Designing an antibody Fv against a winged helix-turn-helix domain-containing protein

Target, a winged helix-turn-helix domain-containing protein: MESQKKEILKSLKDGNKLTQIDAFELFKCWRLAARIKNLRDDGHQIHTEIVTLPNKKRIAYYSLIKEAPHEMASIT

Starting Fv, numbered sequentially along each chain: VH: QVQLVQSGAEVKKPGASVKVSCKASGYTSTDYYMHWVRQAPGQGLEWMGETLFDDGGTTYNEKFKGKATMTRDTSTSTAYMELSSLRSEDTAVYYCTIRDRYDPENIYWGQGTLVTVSS VL: DIVMTQTPLSLSVTPGQPASISCRSSQSSVLDLGSILFEWYLQKPGQSPKLLIYKVSDRASGVPDRFSGSGSGTDFTLKISRVEAEDVGVYYCFQITEFSATFGQGTKLEIK

Predicted starting complex, target first:
């Protein structure tokens, strides 16, 4: 079995937008925001989008930033 | 039967560091969350942070960032918490506690480690 | 940051009488994930915290049925139907959510 961090990254690389519910159902990941922080610390560029649901609850969607690296890459 | 055994009590001087260990026995997987909890004398319980055994991912309570460093060794099923630049207010009992990724009702606690910081 | 507020902070109960402890979180989990990882503990002097209730309402092994838990969203309650002498100590709620992990301040239960 792959680690939670690797499973989440693979799903993001496949183009999925993930919520906490998605992470729990797919990977039994209880704290997606903490794993996203771990992935950002590893250098992955992950976007957070906050959406307000009809029941007025706010949730985060996470997605990998898909911009291709330019020839002048940032320092990593 | 899962059991968490922590290292023994420590007496330290201000400015020193200490490393508390927490060994999990009877658990055959790396699919668990290790949490660290502090209790100063006469005070309540405080969550310090978590470490995942599968990849070593760690998340700290902001209050303890820079004070605590949490690590793990999968080969010995042991978690570690190092406290740096000890001060008298770091005197406390430090607990480890485990949650299973798949069966979160499997909840286990270590016996606690007293760290005393005095001159 | 999530704050868990326990009320009351101190409780003095005649043996045989009921007791109730409330725990309120400052922010609800989006999908009741915080109910899955919501626990009640009893800590007696000189001891590690002892699990009483997990998943809001499930009693841990060996815990008498006079202890019950309930709640959802931001509001959770531990009830003791008839307090006994061995129930003295400090009670804590603990919740892990997508936002944080947090203990309540504690409720000291005494017998009078």
């Amino acid at each position: 079995m792959e680690s939670q961090k690797k499973e989440i990254l693979k799903s993001l690389k496949d183009g999925n937008k993930l919520t906490q519910i998605d992470a729990f159902e797919l990977f039994k990941c209880w704290r997606l925001a903490a794993r996203i922080k771990n992935l950002r610390d590893d250098g992955h560029q992950i976007h957070t989008e906050i959406v307000t649901l009809p029941n007025k609850k706010r949730i985060a969607y996470y997605s990998l930033i898909k911009e291709a690296p330019h020839e002048m890459a940032s320092i990593t | 039967q899962v059991q968490l055994v922590q290292s023994g009590a420590e007496v330290k001087k201000p400015g020193a560091s200490v490393k508390v260990s927490c060994k999990a026995s009877g658990y055959t997987s790396t699919d668990y969350y290790m949490h660290w909890v502090r209790q100063a004398p006469g005070q309540g319980l405080e969550w310090m942070g978590e470490t995942l055994f599968d990849d070593g991912g760690t998340t700290y309570n902001e209050k303890f960032k820079g004070k605590a460093t949490m690590t793990r060794d999968t080969s010995t099923s042991t978690a570690y918490m190092e406290l740096s630049s000890l001060r008298s207010e770091d005197t406390a009992v430090y607990y480890c506690t485990i949650r299973d990724r798949y069966d979160p009702e499997n909840i286990y606690w270590g016996q606690g480690t007293l760290v005393t910081v005095s001159s | 940051d999530i704050v868990m507020t326990q009320t009351p902070l101190s409780l003095s109960v005649t043996p045989g009488q009921p007791a109730s402890i409330s725990c309120r979180s400052s922010q609800s989990s989006v999908l009741d994930l915080g109910s899955i990882l919501f626990e009640w503990y009893l800590q007696k002097p000189g001891q590690s915290p002892k699990l009483l209730i997990y998943k809001v309402s499930d009693r841990a092994s060996g815990v008498p049925d006079r202890f019950s838990g309930s709640g959802s969203g931001t509001d959770f309650t531990l009830k003791i139907s008839r307090v006994e002498a061995e129930d003295v100590g400090v009670y804590y709620c603990f919740q892990i959510t997508e936002f944080s992990a947090t203990f309540g301040q504690g409720t000291k239960l005494e017998i009078k």

All structures and binding outcomes described here were computed, not measured.

1. The first mutant combined heavy-chain G57K with light-chain S100Q and was predicted to weaken binding. The glycine had only grazed target R35 and N38, and the serine target R31. A lysine near these arginines may have been repelled, but the mutant could not be placed reliably on the target. The starting design remained the current lead.

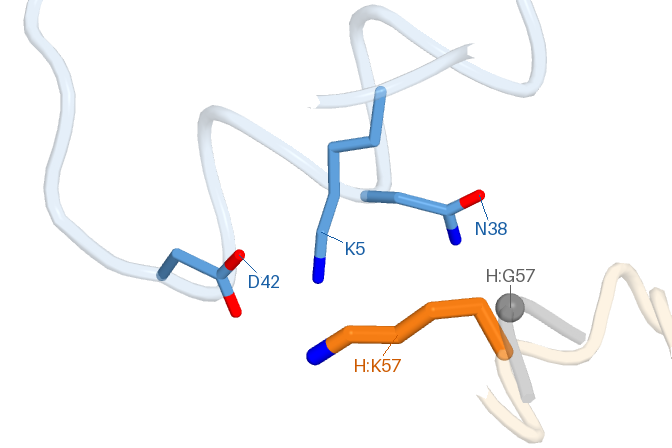
Heavy-chain G57K overlaid on the earlier pose near target K5, N38 and D42, with the old side chain gray, the new one orange and target residues blue. Dashes in these pictures mark polar contacts in a single prediction; the description keeps to bonds found in a majority of the models.

2. Heavy-chain Y102L with light-chain E98L gave a predicted loss and was dropped. The tyrosine had rested against target K28 and the glutamate against target Q20. Leucine offers no polar group to such neighbors, although without a dependable model neither replacement could be singled out.

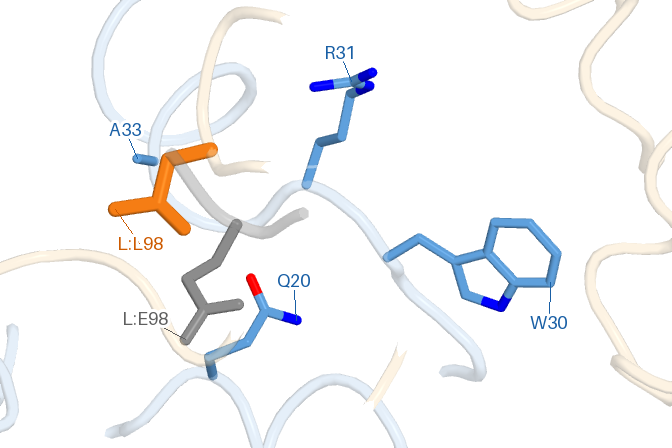
Light-chain E98L beside target Q20, W30, R31 and A33.

3. Heavy-chain Y33R and D55Y were computed to be unfavorable and were not kept. The tyrosine had hydrogen-bonded to target Q4 and the backbone of W30, while the aspartate had bonded to target S3 and touched K5. The new geometry was uncertain, but disturbing these bonds and adding net positive charge near a basic surface were plausible costs.

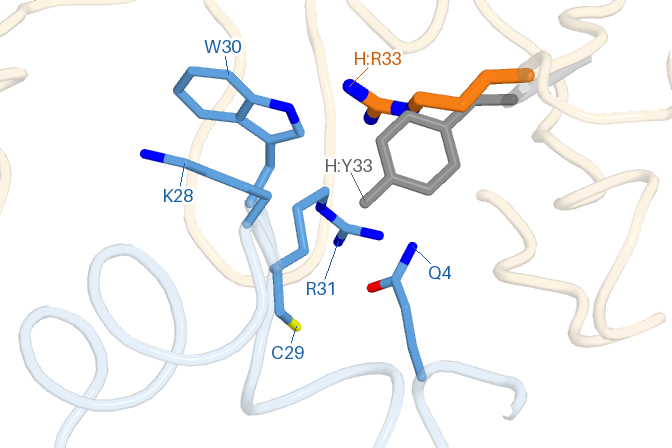
Heavy-chain Y33R overlaid on the earlier pose, with target Q4, K28, W30 and R31.

4. Light-chain L33W and G34Y were predicted to strengthen binding. Neither original CDR-L1 residue had made a lasting contact. The tryptophan now packed against target Q20, I21, F24 and W30 and hydrogen-bonded to the W30 backbone. The tyrosine lay against target R31 and bonded to Q20 and the A33 backbone. Nearby, light-chain D32 gained a backbone-to-backbone hydrogen bond with target R58. Large rings bearing hydrogen-bond donors apparently suited this mix of nonpolar surface and exposed backbone. The mutant became the current lead.

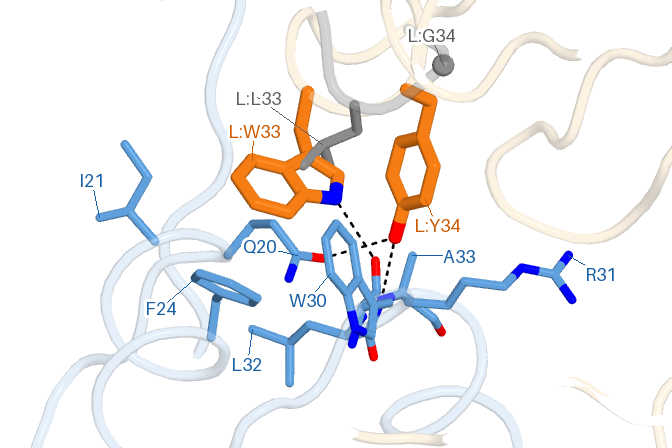
Light-chain L33W and G34Y among target Q20, I21, F24, W30, R31 and A33, with the old binder overlaid on the new pose.

5. Heavy-chain D31S and R101S were predicted to diminish binding and were discarded. The aspartate had scarcely reached target M1, whereas the arginine had formed a salt bridge with target E7, bonded to the F27 backbone and packed against Q4 and K28. Shortening the arginine seemed the likelier cause, though no reliable structure supported that inference.

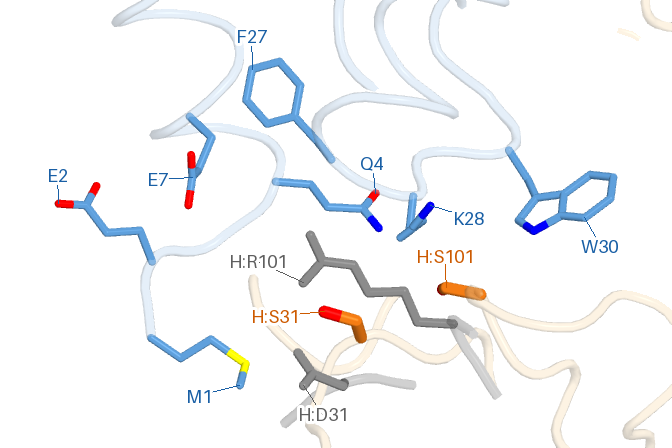
Heavy-chain R101S and D31S with target M1, Q4, E7, F27 and K28.

6. Light-chain T97Q with F99E produced a predicted gain, and both were carried forward. Position 97 kept its backbone hydrogen bond to target R31. The phenylalanine had touched target A33 and K37, while the glutamate retained only K37. An acid beside that lysine may have improved the charge match, although no salt bridge was modelled.

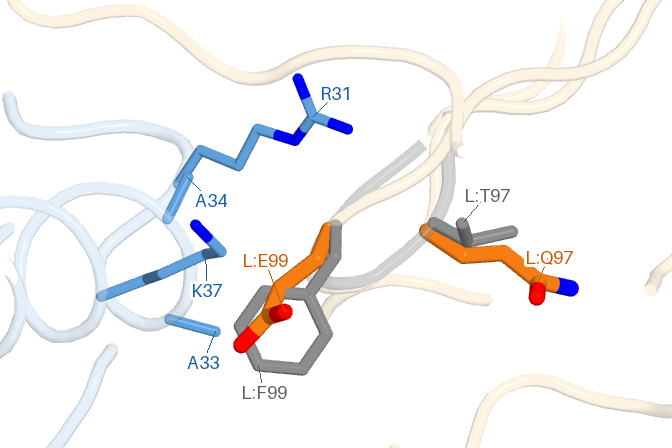
Light-chain F99E and T97Q near target R31, A33 and K37.

7. Heavy-chain Y33F and Y102D, together with light-chain I36Q, were predicted to boost binding. The Fv shifted on the target. Heavy-chain position 33 exchanged its hydrogen bond to target Q4 for packing against A34 and R35. The new aspartate loosened the tyrosine's contact with target K28, and the glutamine, replacing an unengaged isoleucine, just brushed target W30. Meanwhile, heavy-chain D31 bonded to the target Q4 backbone and took over the salt bridge with target R35 from heavy-chain E50. The benefit may have come from the whole rearrangement, and all three replacements entered the current lead.

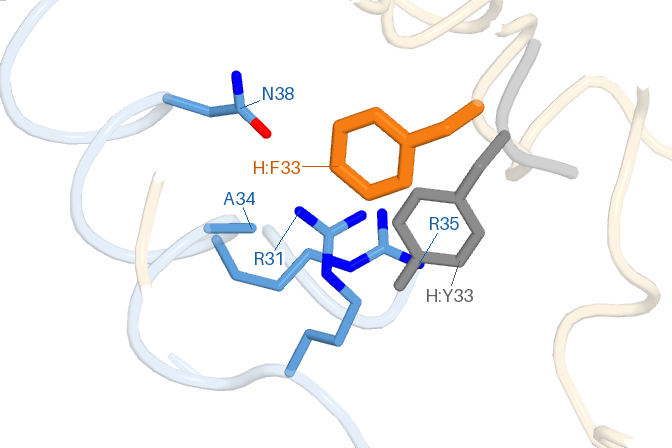
Heavy-chain Y33F near target A34, R35 and N38, with the old binder overlaid on the new pose.

8. Heavy-chain P104Y and light-chain S100F were computed to be favorable and were retained. Like the proline before it, the tyrosine lay against target W30, perhaps offering the indole a broader surface. Light-chain Y34 also regained its packing against target R31. Light-chain position 100 had no persistent target contact before or after, so contacts left its contribution unexplained.

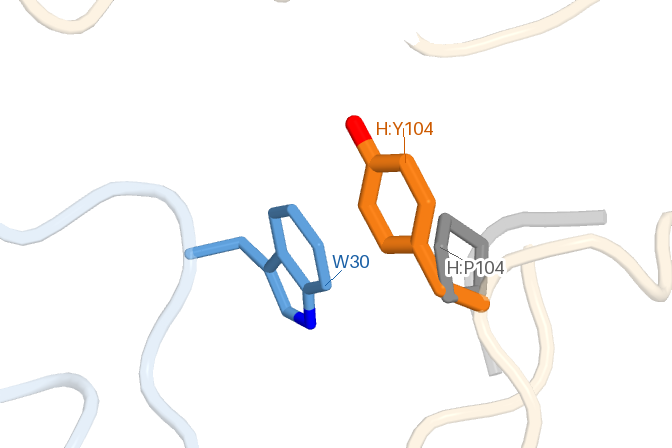
Heavy-chain P104Y beside target W30.

9. Heavy-chain L52D with T58S brought a predicted loss, leaving the current lead in place. The leucine had packed against target N38, but the aspartate merely skimmed target K5. Heavy-chain positions 58 and 59 both lost their hydrogen bonds to target K37. New light-chain backbone bonds to target R31 apparently did not compensate.

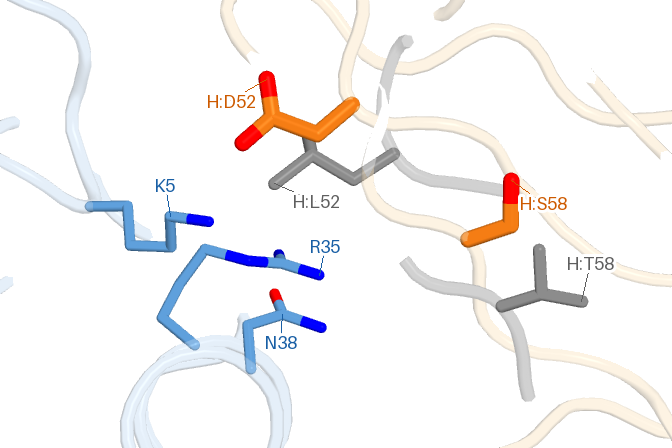
Heavy-chain L52D and T58S with target K5, R35 and N38.

10. Heavy-chain D54E and G57D left predicted binding essentially unchanged. Both positions had been largely out of contact. The glutamate now bonded to target S3 and formed a salt bridge with K6, while the new aspartate paired with target K37 and bonded to N38. However, that aspartate also sat against target D41. Repulsion there, and the cost of stripping water from charged groups, may have cancelled the added bonds. Neither replacement was adopted.

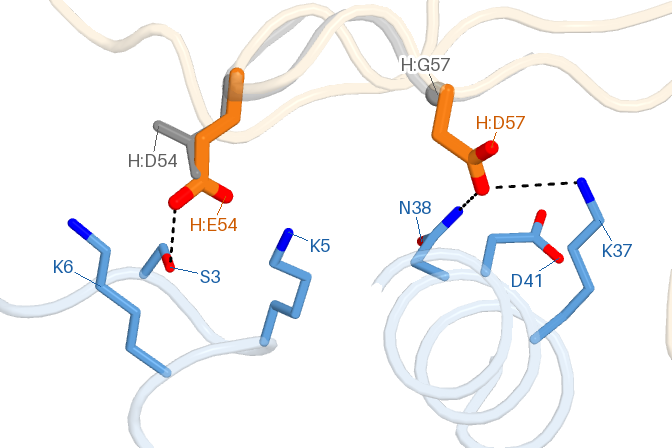
Heavy-chain G57D and D54E among target S3, K6, K37, N38 and D41.

11. Heavy-chain D55S with light-chain W33R was predicted to weaken binding severely and was rejected. The replacements removed an acid paired with target K5 and the ring that had covered target Q20, I21, F24 and W30. No trustworthy pose emerged, but arginine would be expected to fit that largely nonpolar patch poorly.

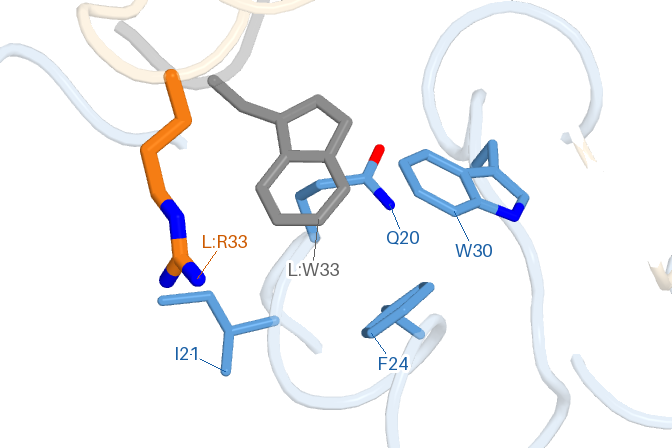
Light-chain W33R overlaid on the earlier pose, with target Q20, I21, F24 and W30.

12. Heavy-chain Y104P with light-chain Y34G and E99F restored three starting residues and gave a large predicted loss. In the current lead, the heavy-chain tyrosine touched target W30 and the glutamate touched target K37. The light-chain tyrosine bonded to target Q20 and the backbones of L32 and A33. The mutant's placement was unresolved, and the cost could not be divided among the reversions. None was kept.

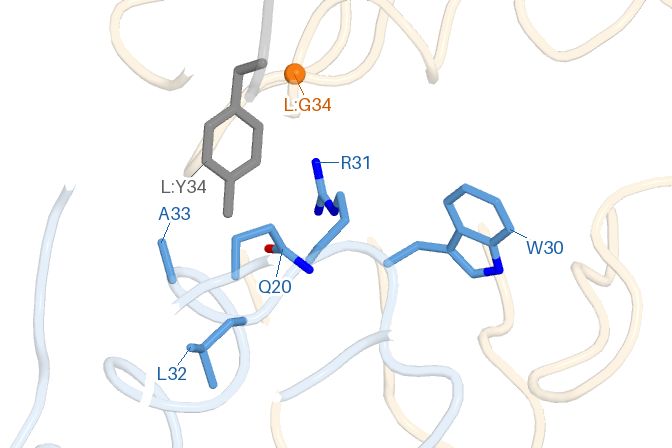
Light-chain Y34G with target Q20, R31, L32 and A33.

13. Light-chain Y34G and Q97T were computed to be strongly unfavorable and were set aside. The glutamine had by now only a marginal contact with target R31, whereas the tyrosine had supplied both packing and hydrogen bonds. Again no reliable complex was obtained, but two large predicted losses sharing Y34G pointed toward the tyrosine.

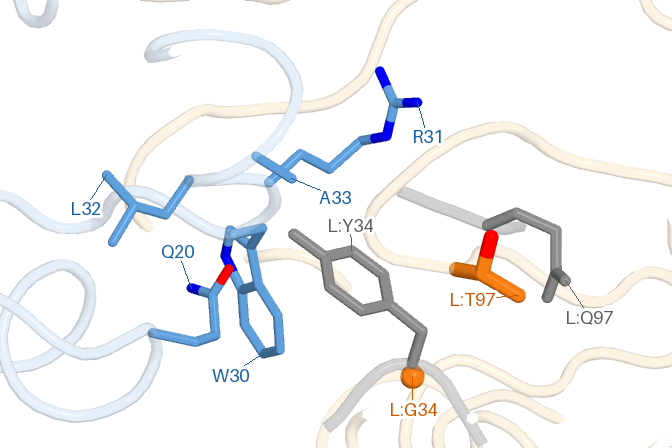
Light-chain Y34G and Q97T near target Q20, W30, R31 and A33.

14. Light-chain E99D with F100S was predicted to diminish binding, so the current lead stood. The shorter acid still touched target K37, and the serine grazed target R31 where the phenylalanine had made no lasting contact. However, heavy-chain T58 and T59 lost their hydrogen bonds to target K37. Because both chains met this lysine, a change in one may have unsettled the other.

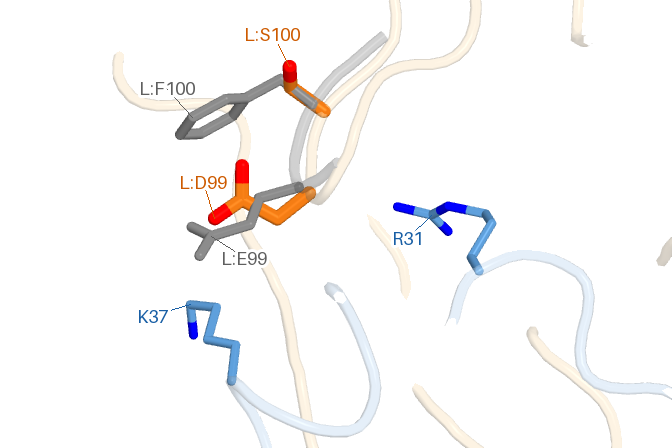
Light-chain E99D and F100S with target R31 and K37.

15. For heavy-chain Y104W with light-chain E98R, the result was a large predicted loss. Local packing did not explain it: the tryptophan kept the contact with target W30 and added R31, and the arginine touched target A33 as the glutamate had. Reversing a charge near target R31 and K37 may have been costly, and heavy-chain T58 lost its backbone bond to that lysine. The mutant was dropped.

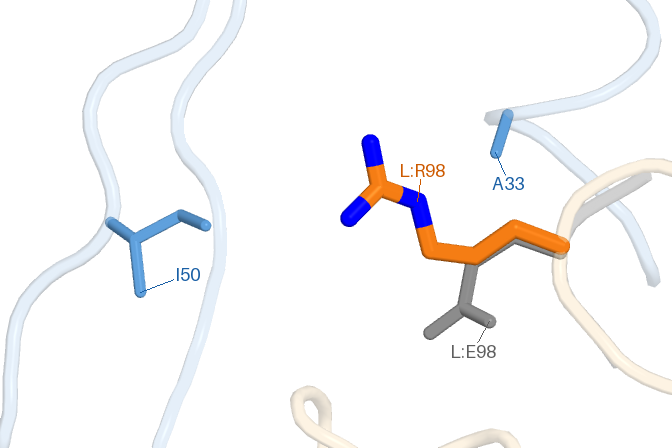
Light-chain E98R beside target A33 and I50.

16. Heavy-chain D31T and Y104I were computed to be unfavorable and were not carried forward. The aspartate had touched target S3, bonded to the Q4 backbone and paired with R35, but the threonine reached only target M1. The isoleucine preserved contact with target W30. Heavy-chain E50 recovered its salt bridge with target R35, which apparently did not make up for the missing acid, the missing ring or both.

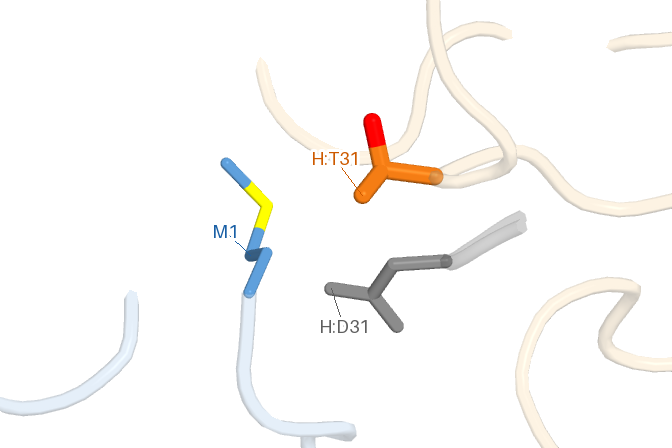
Heavy-chain D31T near target M1, with the old binder overlaid on the new pose.

17. Heavy-chain E50I and T59S were predicted to weaken binding greatly, and the current lead was retained. Isoleucine could not maintain the glutamate's salt bridge with target R31. The serine hydrogen-bonded to that arginine but gave up the threonine's bond and packing with target K37. Heavy-chain D31 and F33 also lost hold of target R35, suggesting that the disruption had spread to CDR-H1.

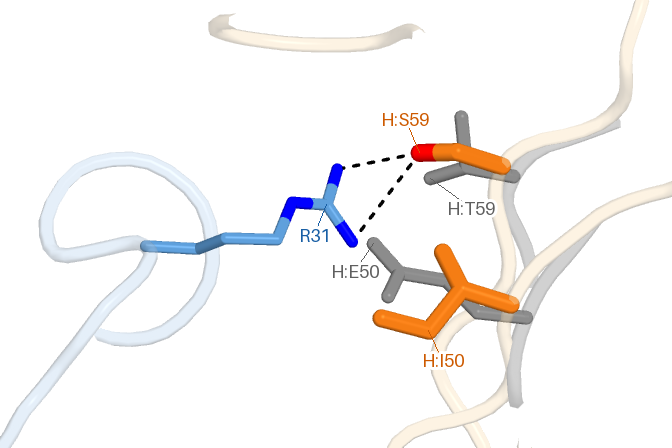
Heavy-chain T59S and E50I beside target R31, with the old binder overlaid on the new pose.

18. Heavy-chain D54K with light-chain Y34F was predicted to diminish binding sharply and was discarded. The aspartate had only a faint contact with target S3, while the tyrosine had hydrogen-bonded to target Q20, L32 and A33. Phenylalanine kept the ring but lacked the hydroxyl, and the lysine may have been repelled by target K5 and K6. With no dependable structure, both explanations remained open.

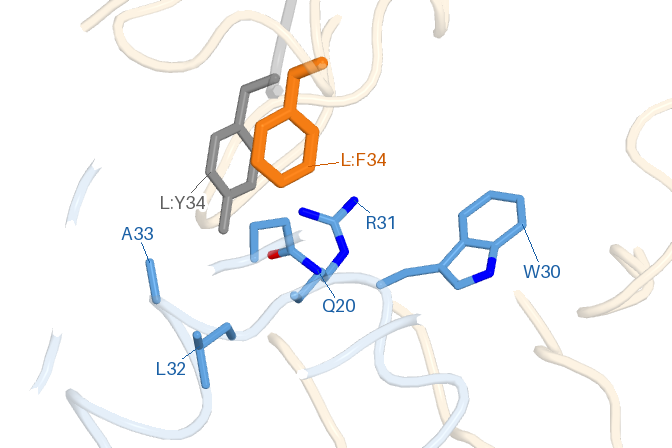
Light-chain Y34F among target Q20, R31, L32 and A33.

The best design overall was mutant 8, a large predicted gain over the start. It carried heavy-chain Y33F, Y102D and P104Y, and light-chain L33W, G34Y, I36Q, T97Q, F99E and S100F. Its interface was modelled with confidence.

Final sequence: VH: QVQLVQSGAEVKKPGASVKVSCKASGYTSTDYFMHWVRQAPGQGLEWMGETLFDDGGTTYNEKFKGKATMTRDTSTSTAYMELSSLRSEDTAVYYCTIRDRDDYENIYWGQGTLVTVSS VL: DIVMTQTPLSLSVTPGQPASISCRSSQSSVLDWYSQLFEWYLQKPGQSPKLLIYKVSDRASGVPDRFSGSGSGTDFTLKISRVEAEDVGVYYCFQIQEEFATFGQGTKLEIK

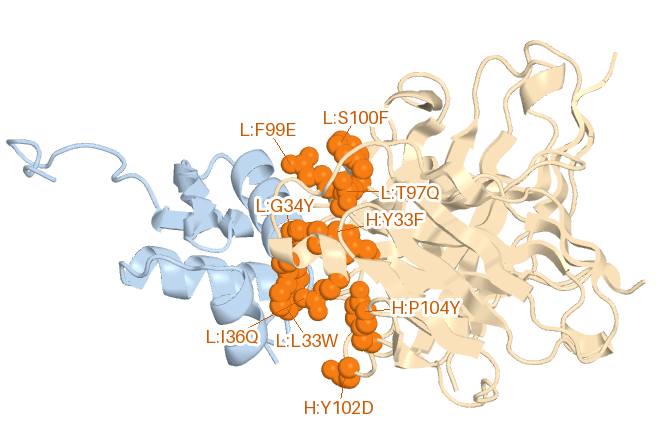
The final complex, with the target pale blue, the binder pale orange and side chains that differ from the start as orange spheres.

Against this target, the predictions favored large aromatic side chains that can also donate hydrogen bonds in CDR-L1. Light-chain W33 covered target I21, F24 and W30, and light-chain Y34 bonded to target Q20 and exposed backbone. Heavy-chain Y104 added another ring against target W30, while light-chain L31 and D32 extended the interface onto the target's strands.

Around the target's basic residues, the predictions favored acids and hydrogen-bonding groups. Heavy-chain D31, E50 and D55 paired with target R35, R31 and K5, respectively. Heavy-chain T58 and T59 joined light-chain E99 around target K37, and heavy-chain F33 and L52 supplied nonpolar packing along the same target helix.

The changes to avoid were shrinking the CDR-L1 aromatics, removing the paired acids, loosening the bonds to target K37 and introducing lysine or arginine, which accompanied a predicted loss every time. Extra acids were no guarantee of a predicted gain when one lay beside target D41. Since every mutant carried more than one replacement, these preferences for individual positions remained inferences.